The target was a DDE-type integrase/transposase/recombinase from Bacteroidota.

Target sequence: MDIERPDSVWVSDITYVGTRTNPSYLALVTDAYSKKIVGYNVSTSLSVDGSLKALKMALNNRKQRQYPLIHHSDRGLQYCSNDYQKLLNDNDITPSRTPTKIQ

Starting nanobody, numbered sequentially along the chain: EVQLVESGGGLVEAGGSLRLSCVASGLTSRLLFMAWFRQVPGQEREFVSHIIVINNQAYYADSVKGRFTISRDNAKNAMYLQMNELKPDDTAVYYCAAPSRPVLSASYAREYDFWGQGTQVTVSS

Co-folded model of the target and the binder:
């Protein structure tokens, strides 16, 4: 799929930004075309609440709804949660995930 | 792309202070983190500190916590490292770094795509 404009594909990921004595996680929603962060949250835990807050920020910043929007994630069980999926569906966003290999 | 230029290194006596600067130019609106790493010849680059660009939240390696302070001036696209209570063990080339994309960990040097030329800090006993 060619990405020709903002708000066509969003990519979500979680980055460990903490240190051994100060654990911290940054949940990001990034626009694949512009490369801008459209939503973020910093939290001390990997709970889905951090990912939900980042997505809600991105939704509040969304400029257009005329074209389909795909939300893609490569990692994170947070993005598989019922709450996260419901928020995507309620906003007409198509989820996309890289299949997770089971060991 | 992003270009990074460090300055402010030099020679200082143990217990002294230095302030390093890093100025970013180019496509800076896409920066996620800015970080300081340091390197002694023959060793791998060591994480010193990083700052999250969007909210200026700062993180430090244990070896510098309490002595070093990272900060940013958003208007100048500049990052600073205030180094106090310097020790001979702080002697290294200091590098400013930034990633091009979201990374697994902000403390891993291999995750960073943009690097400055480095500035030498030498702490004499």
């Amino acid at each position: 799929m060619d990405i020709e404009r903002p708000d066509s594909v969003w990519v979500s990921d979680i980055t460990y930004v903490g240190t051994r004595t100060n654990p911290s996680y940054l949940a990001l929603v990034t626009d694949a075309y512009s490369k801008k962060i459209v939503g973020y949250n910093v939290s001390t835990s990997l709970s889905v609440d951090g990912s939900l807050k980042a997505l809600k920020m991105a939704l509040n910043n969304r400029k257009q709804r005329q074209y389909p929007l795909i939300h893609h994630s490569d990692r994170g069980l947070q993005y598989c949660s019922n709450d996260y999926q419901k928020l995507l569906n309620d906003n007409d966003i198509t989820p996309s995930r890289t299949p997770t290999k089971i060991q | 792309e992003v270009q990074l230029v460090e300055s402010g290194g030099g020679l200082v006596e143990a217990g002294g202070s230095l302030r390093l600067s890093c100025v970013a130019s180019g496509l800076t609106s896409r920066l996620l983190f800015m970080a300081w790493f340091r390197q002694v010849p023959g060793q791998e680059r060591e994480f010193v500190s990083h700052i999250i660009v969007i909210n200026n939240q700062a993180y430090y390696a244990d070896s510098v916590k309490g002595r070093f302070t990272i900060s940013r001036d958003n208007a100048k696209n500049a990052m600073y490292l205030q180094m106090n209570e310097l020790k001979p063990d702080d002697t290294a080339v200091y590098y400013c770094a930034a990633p091009s994309r979201p990374v697994l960990s902000a403390s891993y040097a291999r995750e960073y795509d943009f690097w400055g030329q480095g500035t030498q800090v030498t702490v004499s006993s």

All structures were predicted, and effects on binding were computed from them rather than measured.

## Trial 1: His50 and Pro102

With p.His50Tyr/p.Pro102Arg in the nanobody, the modelled interface deteriorated sharply. His50 in CDR2 had rested against target Val17 and hydrogen-bonded to its backbone, while Pro102 in CDR3 lay on target Leu28. The variant could not be placed reliably, perhaps because one of the larger side chains did not fit. The starting sequence remained the working design.

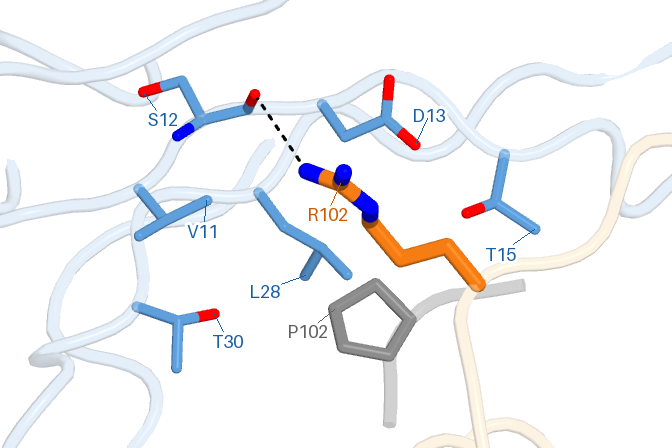
Replacement p.Pro102Arg, with the old side chain gray, the new one orange, and target residues including Asp13, Thr15 and Leu28 blue. Only one of the repeated predictions is pictured each time, with dashes for its possible hydrogen bonds; the text goes by what most predictions agree on, which may be fewer bonds.

## Trial 2: Phe33 and Tyr59

The pair p.Phe33His/p.Tyr59Ile caused a large deterioration and was dropped. Phe33 in CDR1 had covered target Thr15, Val17 and Leu26. Tyr59 in CDR2 had touched target Val17, Gly18 and Ser24, hydrogen-bonding to the serine. No dependable binding mode remained, suggesting that at least one of these rings mattered around Val17.

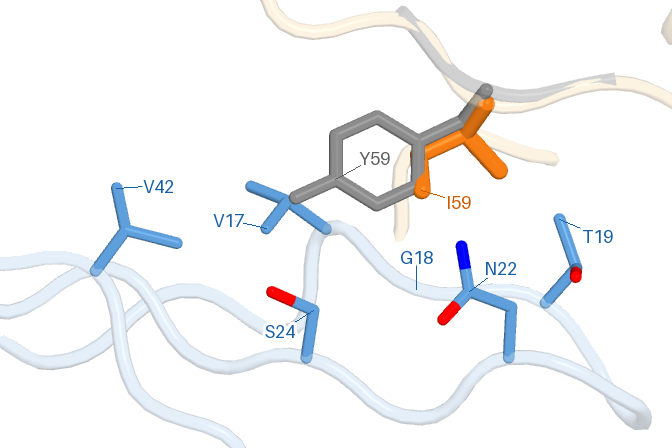
Replacement p.Tyr59Ile, laid onto the earlier design's pose, with target Val17, Gly18 and Ser24.

## Trial 3: Pro102

On its own, p.Pro102Ser left the modelled interface essentially unchanged and was not kept. Serine exchanged proline's nonpolar contact with target Leu28 for a hydrogen bond to target Asp13. Elsewhere, binder Arg30 lost its hydrogen bond to the backbone of target Ser34, so gains and losses may have cancelled.

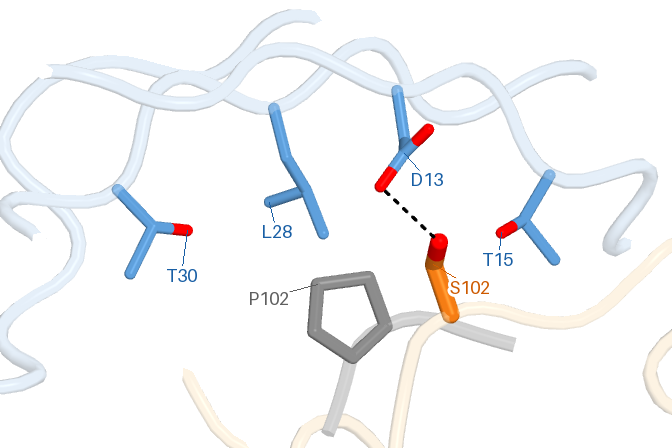
Replacement p.Pro102Ser with target Asp13, Thr15 and Leu28.

## Trial 4: Ser107

Replacement p.Ser107Leu made no appreciable difference, and the working design stood. This CDR3 serine had lacked a consistent partner, whereas leucine reached target Tyr16. Possibly offsetting that, binder Ser105 lost contact with the same tyrosine, and binder Arg30 lost its bond to target Ser34.

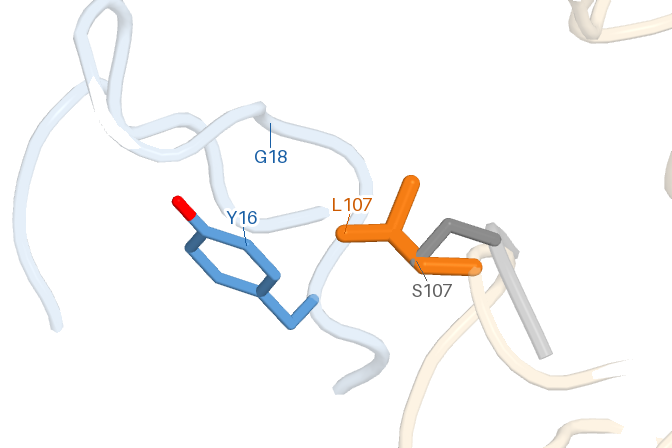
Replacement p.Ser107Leu with target Tyr16 and Gly18.

## Trial 5: Val103 and Leu104

After p.Val103Ser/p.Leu104Ile, the modelled interface deteriorated severely, and both were discarded. Binder Val103 and Leu104 had used their backbones to hydrogen-bond to target Thr15 and Tyr16, respectively. Side chains influence backbone shape, so the replacements may have disturbed this pairing, though the predicted complex was too uncertain to show it.

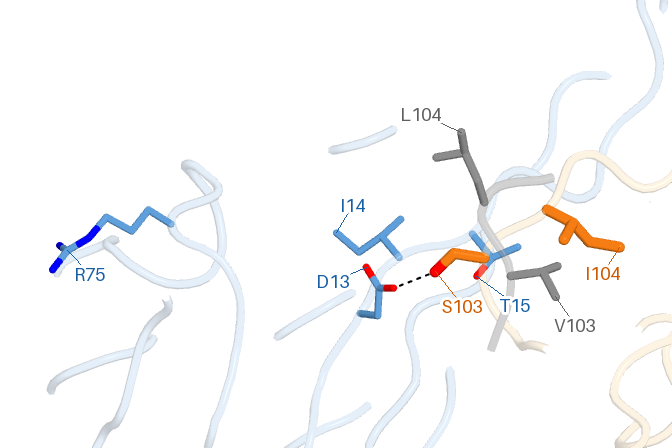
Replacements p.Val103Ser/p.Leu104Ile with target Ile14, Thr15 and Arg75.

## Trial 6: Asn55 and Tyr59

Combining p.Asn55Phe/p.Tyr59Met in CDR2 made the modelled interface much worse, and neither was retained. Asn55 had leaned on target Tyr40, and methionine could supply neither Tyr59's ring nor its hydroxyl for target Ser24. With no trustworthy pose and two simultaneous changes, the cause stayed unresolved.

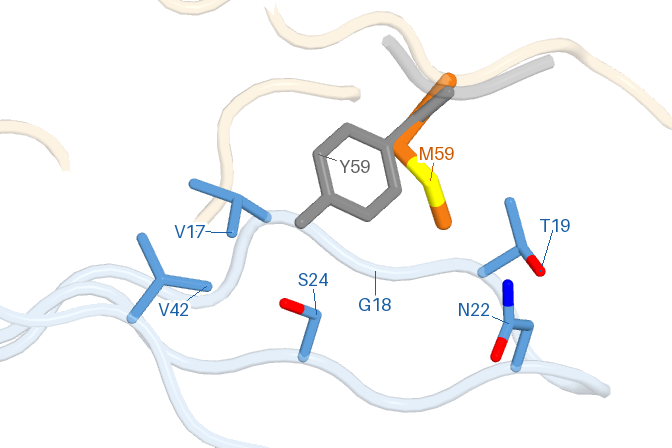
Replacement p.Tyr59Met with target Val17, Gly18 and Ser24.

## Trial 7: Phe33 and Ser105

With p.Phe33Met/p.Ser105Thr came a steep deterioration, so the working design was unchanged. Flexible methionine replaced the flat ring over target Thr15, Val17 and Leu26, and threonine added a branch where Ser105 had met target Tyr16. Either might explain why the nanobody found no convincing orientation.

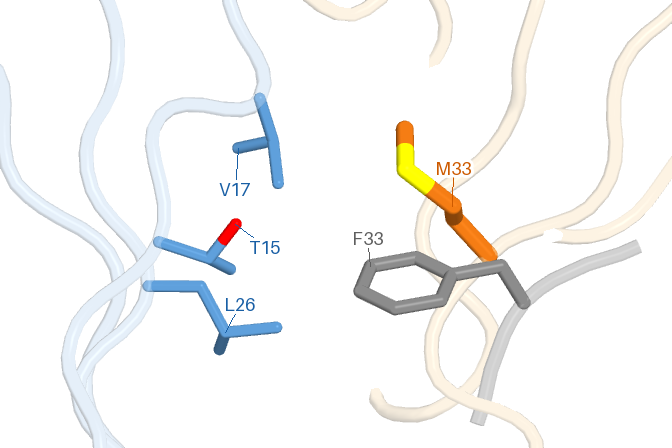
Replacement p.Phe33Met with target Thr15, Val17 and Leu26.

## Trial 8: Ser105 and Ala106

Under p.Ser105Asp/p.Ala106Met, the modelled interface deteriorated greatly, and the pair was set aside. Binder Ala106 had paired its backbone with target Tyr16 while touching target Val17. Such a close approach may leave little room for methionine, and aspartate brought a charge to the neighbouring Tyr16 contact. The variant's placement was too doubtful to check either idea.

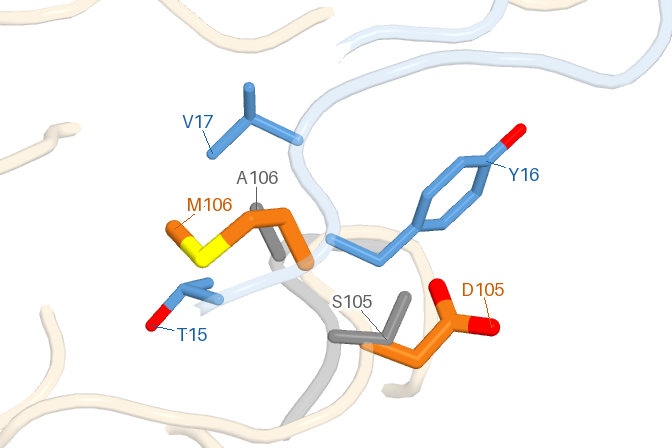
Replacements p.Ser105Asp/p.Ala106Met, laid onto the earlier design's pose, with target Thr15, Tyr16 and Val17.

## Trial 9: Val103

Replacement p.Val103Pro improved the modelled interface and entered the working design. Proline kept the backbone hydrogen bond to target Thr15 and added packing against it, while binder Leu104 gained contact with target Arg75. Because its ring restricts backbone rotation, proline may have held CDR3 in a shape suited to this target strand.

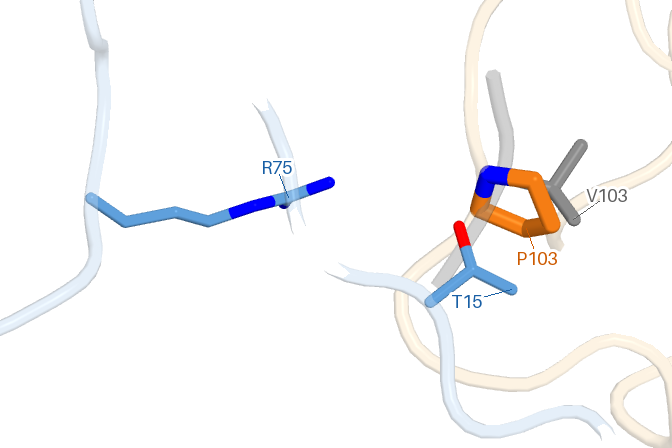
Replacement p.Val103Pro with target Thr15 and Arg75.

## Trial 10: Ile54 and Tyr59

The pair p.Ile54Ser/p.Tyr59Met produced a major deterioration and was rejected. Serine removed the hydrophobic bulk that CDR2 had placed against target Ile37 and Tyr40, and no credible complex emerged. Tyr59 was again lost alongside another residue, so its own contribution remained an inference.

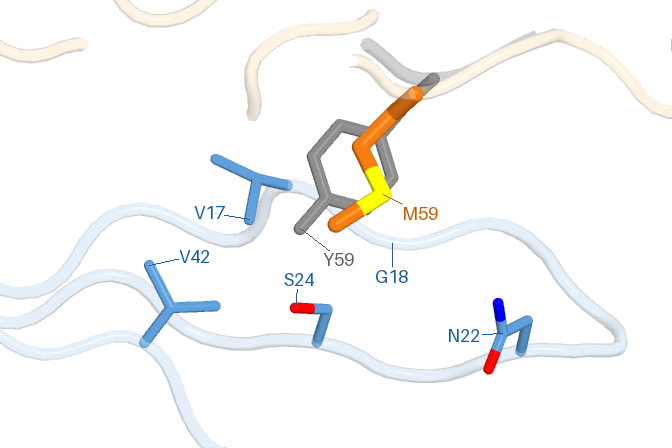
Replacement p.Tyr59Met with target Val17, Ser24 and Val42.

## Trial 11: Ile52 and Pro102

With p.Ile52Gln/p.Pro102Leu, the modelled interface deteriorated heavily, and neither was kept. In CDR2, glutamine preserved Ile52's contact with target Val17 but lost the one with Leu26. Leu102 added target Thr15 to the Asp13 and Leu28 contacts that proline made in the working design. A polar amide on a hydrophobic patch was a plausible cost, as was crowding by leucine.

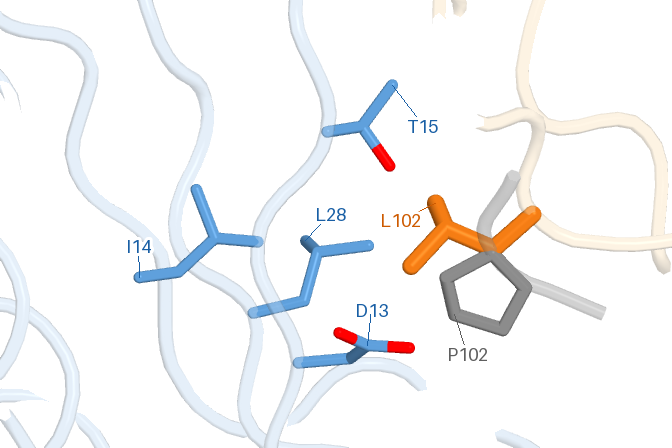
Replacement p.Pro102Leu with target Asp13, Thr15 and Leu28.

## Trial 12: Leu104 and Tyr108

After p.Leu104Lys/p.Tyr108Arg in CDR3, the modelled interface improved, and both joined the working design. Lys104 maintained the backbone pairing with target Tyr16 but gave up leucine's contact with target Arg75. Neither residue at 108 engaged the target consistently. The pair added positive charge, but these contacts did not explain the gain.

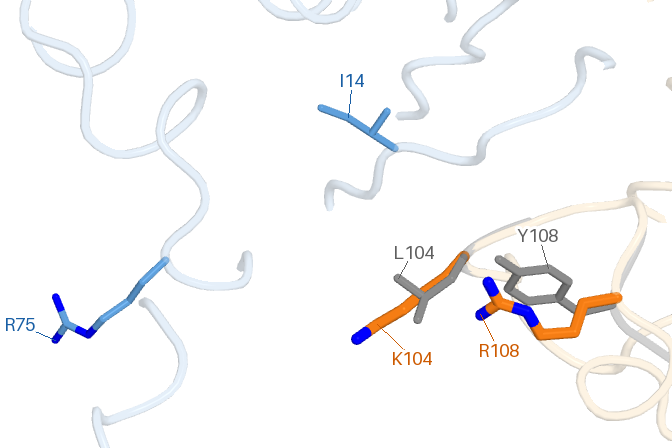
Replacements p.Leu104Lys/p.Tyr108Arg with target Ile14 and Arg75.

## Trial 13: Pro102, Lys104, Ala106 and Ser107

Together, p.Pro102Ser/p.Lys104Ser/p.Ala106Pro/p.Ser107Val led to a large deterioration and were abandoned. Both backbone bonds to target Tyr16 disappeared, binder Pro103 let go of target Thr15, and binder Ile52 lost target Leu26. Ser102 hydrogen-bonded to Thr15, but Ser104 only grazed Tyr16, as Val107 did target Gly18 and Thr19. Proline has no backbone NH to donate, making Pro106 a reasonable suspect, although it still touched Tyr16 and Val17.

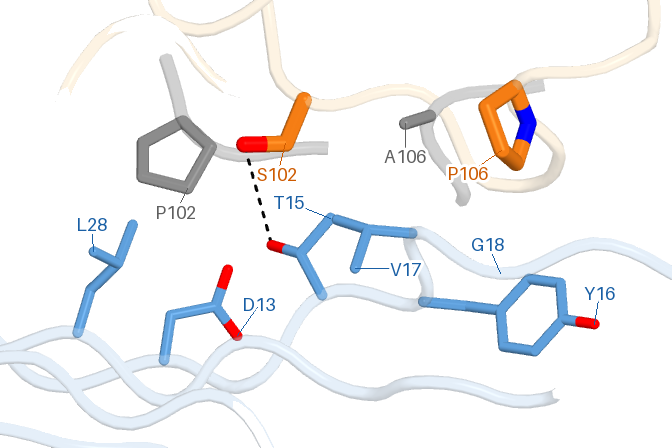
Replacements p.Pro102Ser/p.Ala106Pro with target Thr15, Tyr16 and Val17.

## Trial 14: Pro102

In the updated working design, p.Pro102Ser left the modelled interface about level and was not adopted. Serine stayed against target Asp13, lost target Leu28 and hydrogen-bonded to target Thr15. Its neutrality here suggested that the preceding deterioration involved the other replacements.

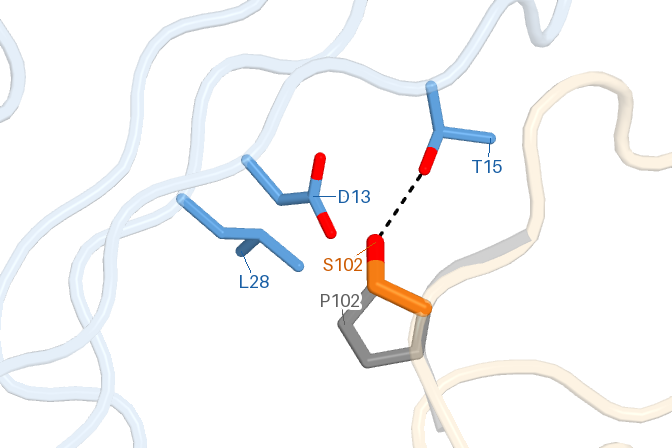
Replacement p.Pro102Ser with target Asp13, Thr15 and Leu28.

## Trial 15: Asn55, Pro99, Pro102 and Ser107

The combination p.Asn55Val/p.Pro99Val/p.Pro102Ser/p.Ser107Leu improved the modelled interface and was carried forward whole. Val55 settled against target Tyr40, which asparagine had by then only brushed, and Leu107 spread over target Val17, Gly18 and Thr19. Ser102 again bonded to target Thr15, while position 99 had no lasting contact before or after. Binder Leu32 picked up target Leu28, and binder Ile52 lost target Leu26.

Added hydrophobic packing may have helped. However, Ser102 and Leu107 had each been neutral alone, and neither valine was tested separately, so no single replacement could take the credit.

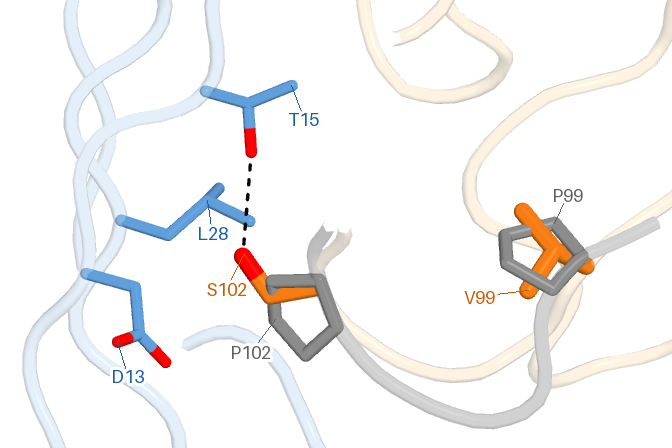
Replacements p.Pro99Val/p.Pro102Ser with target Asp13, Thr15 and Leu28.

## Trial 16: His50 and Gln57

With p.His50Leu/p.Gln57Tyr in CDR2, the modelled interface deteriorated, and the working design stayed as it was. Tyr57 made fuller contact with target Val42 than glutamine had. Leu50, however, scarcely reached target Val17 and lacked histidine's hydrogen bond to its backbone, a loss that probably outweighed the gain.

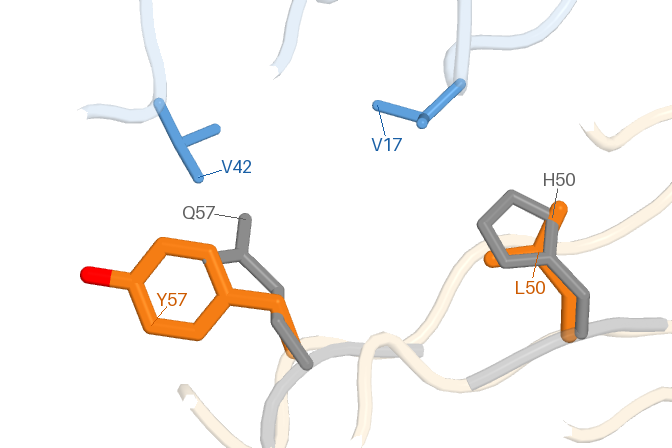
Replacements p.His50Leu/p.Gln57Tyr with target Val17 and Val42.

## Trial 17: Phe33, His50, Ile54 and Tyr59

Introducing p.Phe33Leu/p.His50Tyr/p.Ile54Tyr/p.Tyr59Phe brought a severe deterioration, and none was retained. The binder's rings around target Val17 all changed at once, the hydroxyl for target Ser24 vanished, and the residue facing target Ile37 and Tyr40 grew bulkier. No reliable arrangement was predicted, suggesting that this surface required particular shapes or hydrogen bonds as well as hydrophobicity.

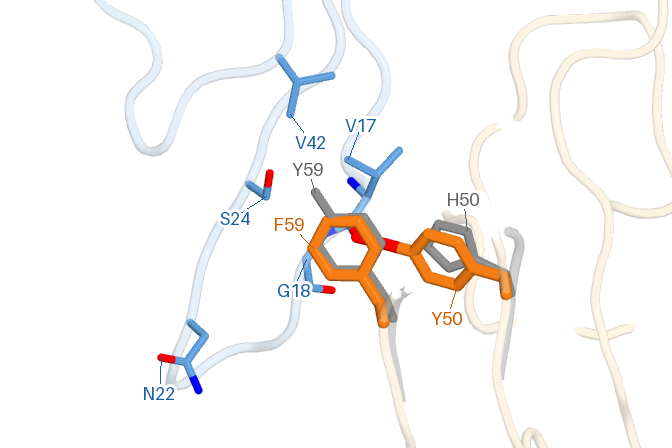
Replacements p.His50Tyr/p.Tyr59Phe with target Val17, Gly18 and Ser24.

## Trial 18: Leu32, Lys104, Ala106 and Leu107

Following p.Leu32Ala/p.Lys104Arg/p.Ala106Ser/p.Leu107Ile, the modelled interface deteriorated sharply, and the set was discarded. Ala32 in CDR1 no longer reached target Leu28. Arg104 lacked the salt bridge to target Asp74 that Lys104 had formed in the working design, and Ile107 met target Tyr16 instead of Val17, Gly18 and Thr19. The backbone pairing with Tyr16 survived, and Ser106 even added a hydrogen bond there, so the lost side-chain contacts seemed the likelier cause.

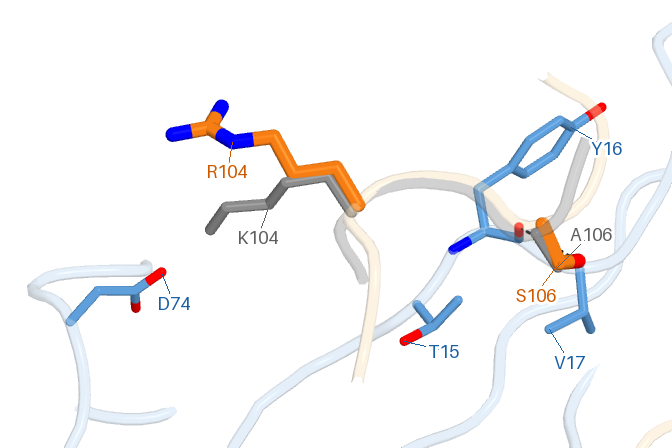
Replacements p.Lys104Arg/p.Ala106Ser with target Tyr16, Val17 and Asp74.

## The final design and what the predictions favored

The best design came from trial 15 and carried p.Asn55Val/p.Pro99Val/p.Pro102Ser/p.Val103Pro/p.Leu104Lys/p.Ser107Leu/p.Tyr108Arg. Its modelled interface was confidently predicted and greatly improved over the start.

Final sequence: EVQLVESGGGLVEAGGSLRLSCVASGLTSRLLFMAWFRQVPGQEREFVSHIIVIVNQAYYADSVKGRFTISRDNAKNAMYLQMNELKPDDTAVYYCAAVSRSPKSALRAREYDFWGQGTQVTVSS

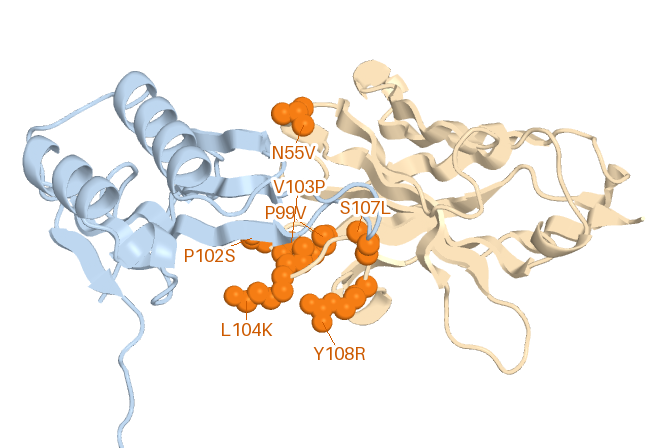
The whole final complex, with the target pale blue, the binder pale orange and side chains differing from the start as orange spheres.

The predictions favored a CDR3 lying along the target's Thr15–Tyr16 strand, held by backbone hydrogen bonds from binder positions 103, 104 and 106. Proline at 103 was the only replacement shown to help alone. Around it, the best design had serine at 102, where proline did about as well, lysine at 104 near target Asp74, small residues at 105 and 106, and leucine at 107.

They also favored surrounding target Val17 with the binder's hydrophobic Phe33 and Ile52 and the hydrogen-bonding rings of His50 and Tyr59. Aliphatic side chains at binder positions 32, 54 and 55 covered target Leu28, Ile37 and Tyr40, while binder Arg30 and framework Asp62 hydrogen-bonded to target Ser34 and Thr21, respectively.

The predictions argued against altering the residues around Val17, putting proline or a bulky residue at binder position 106, or trading established contacts for new ones elsewhere. Each of these warnings rested on replacements made in combination.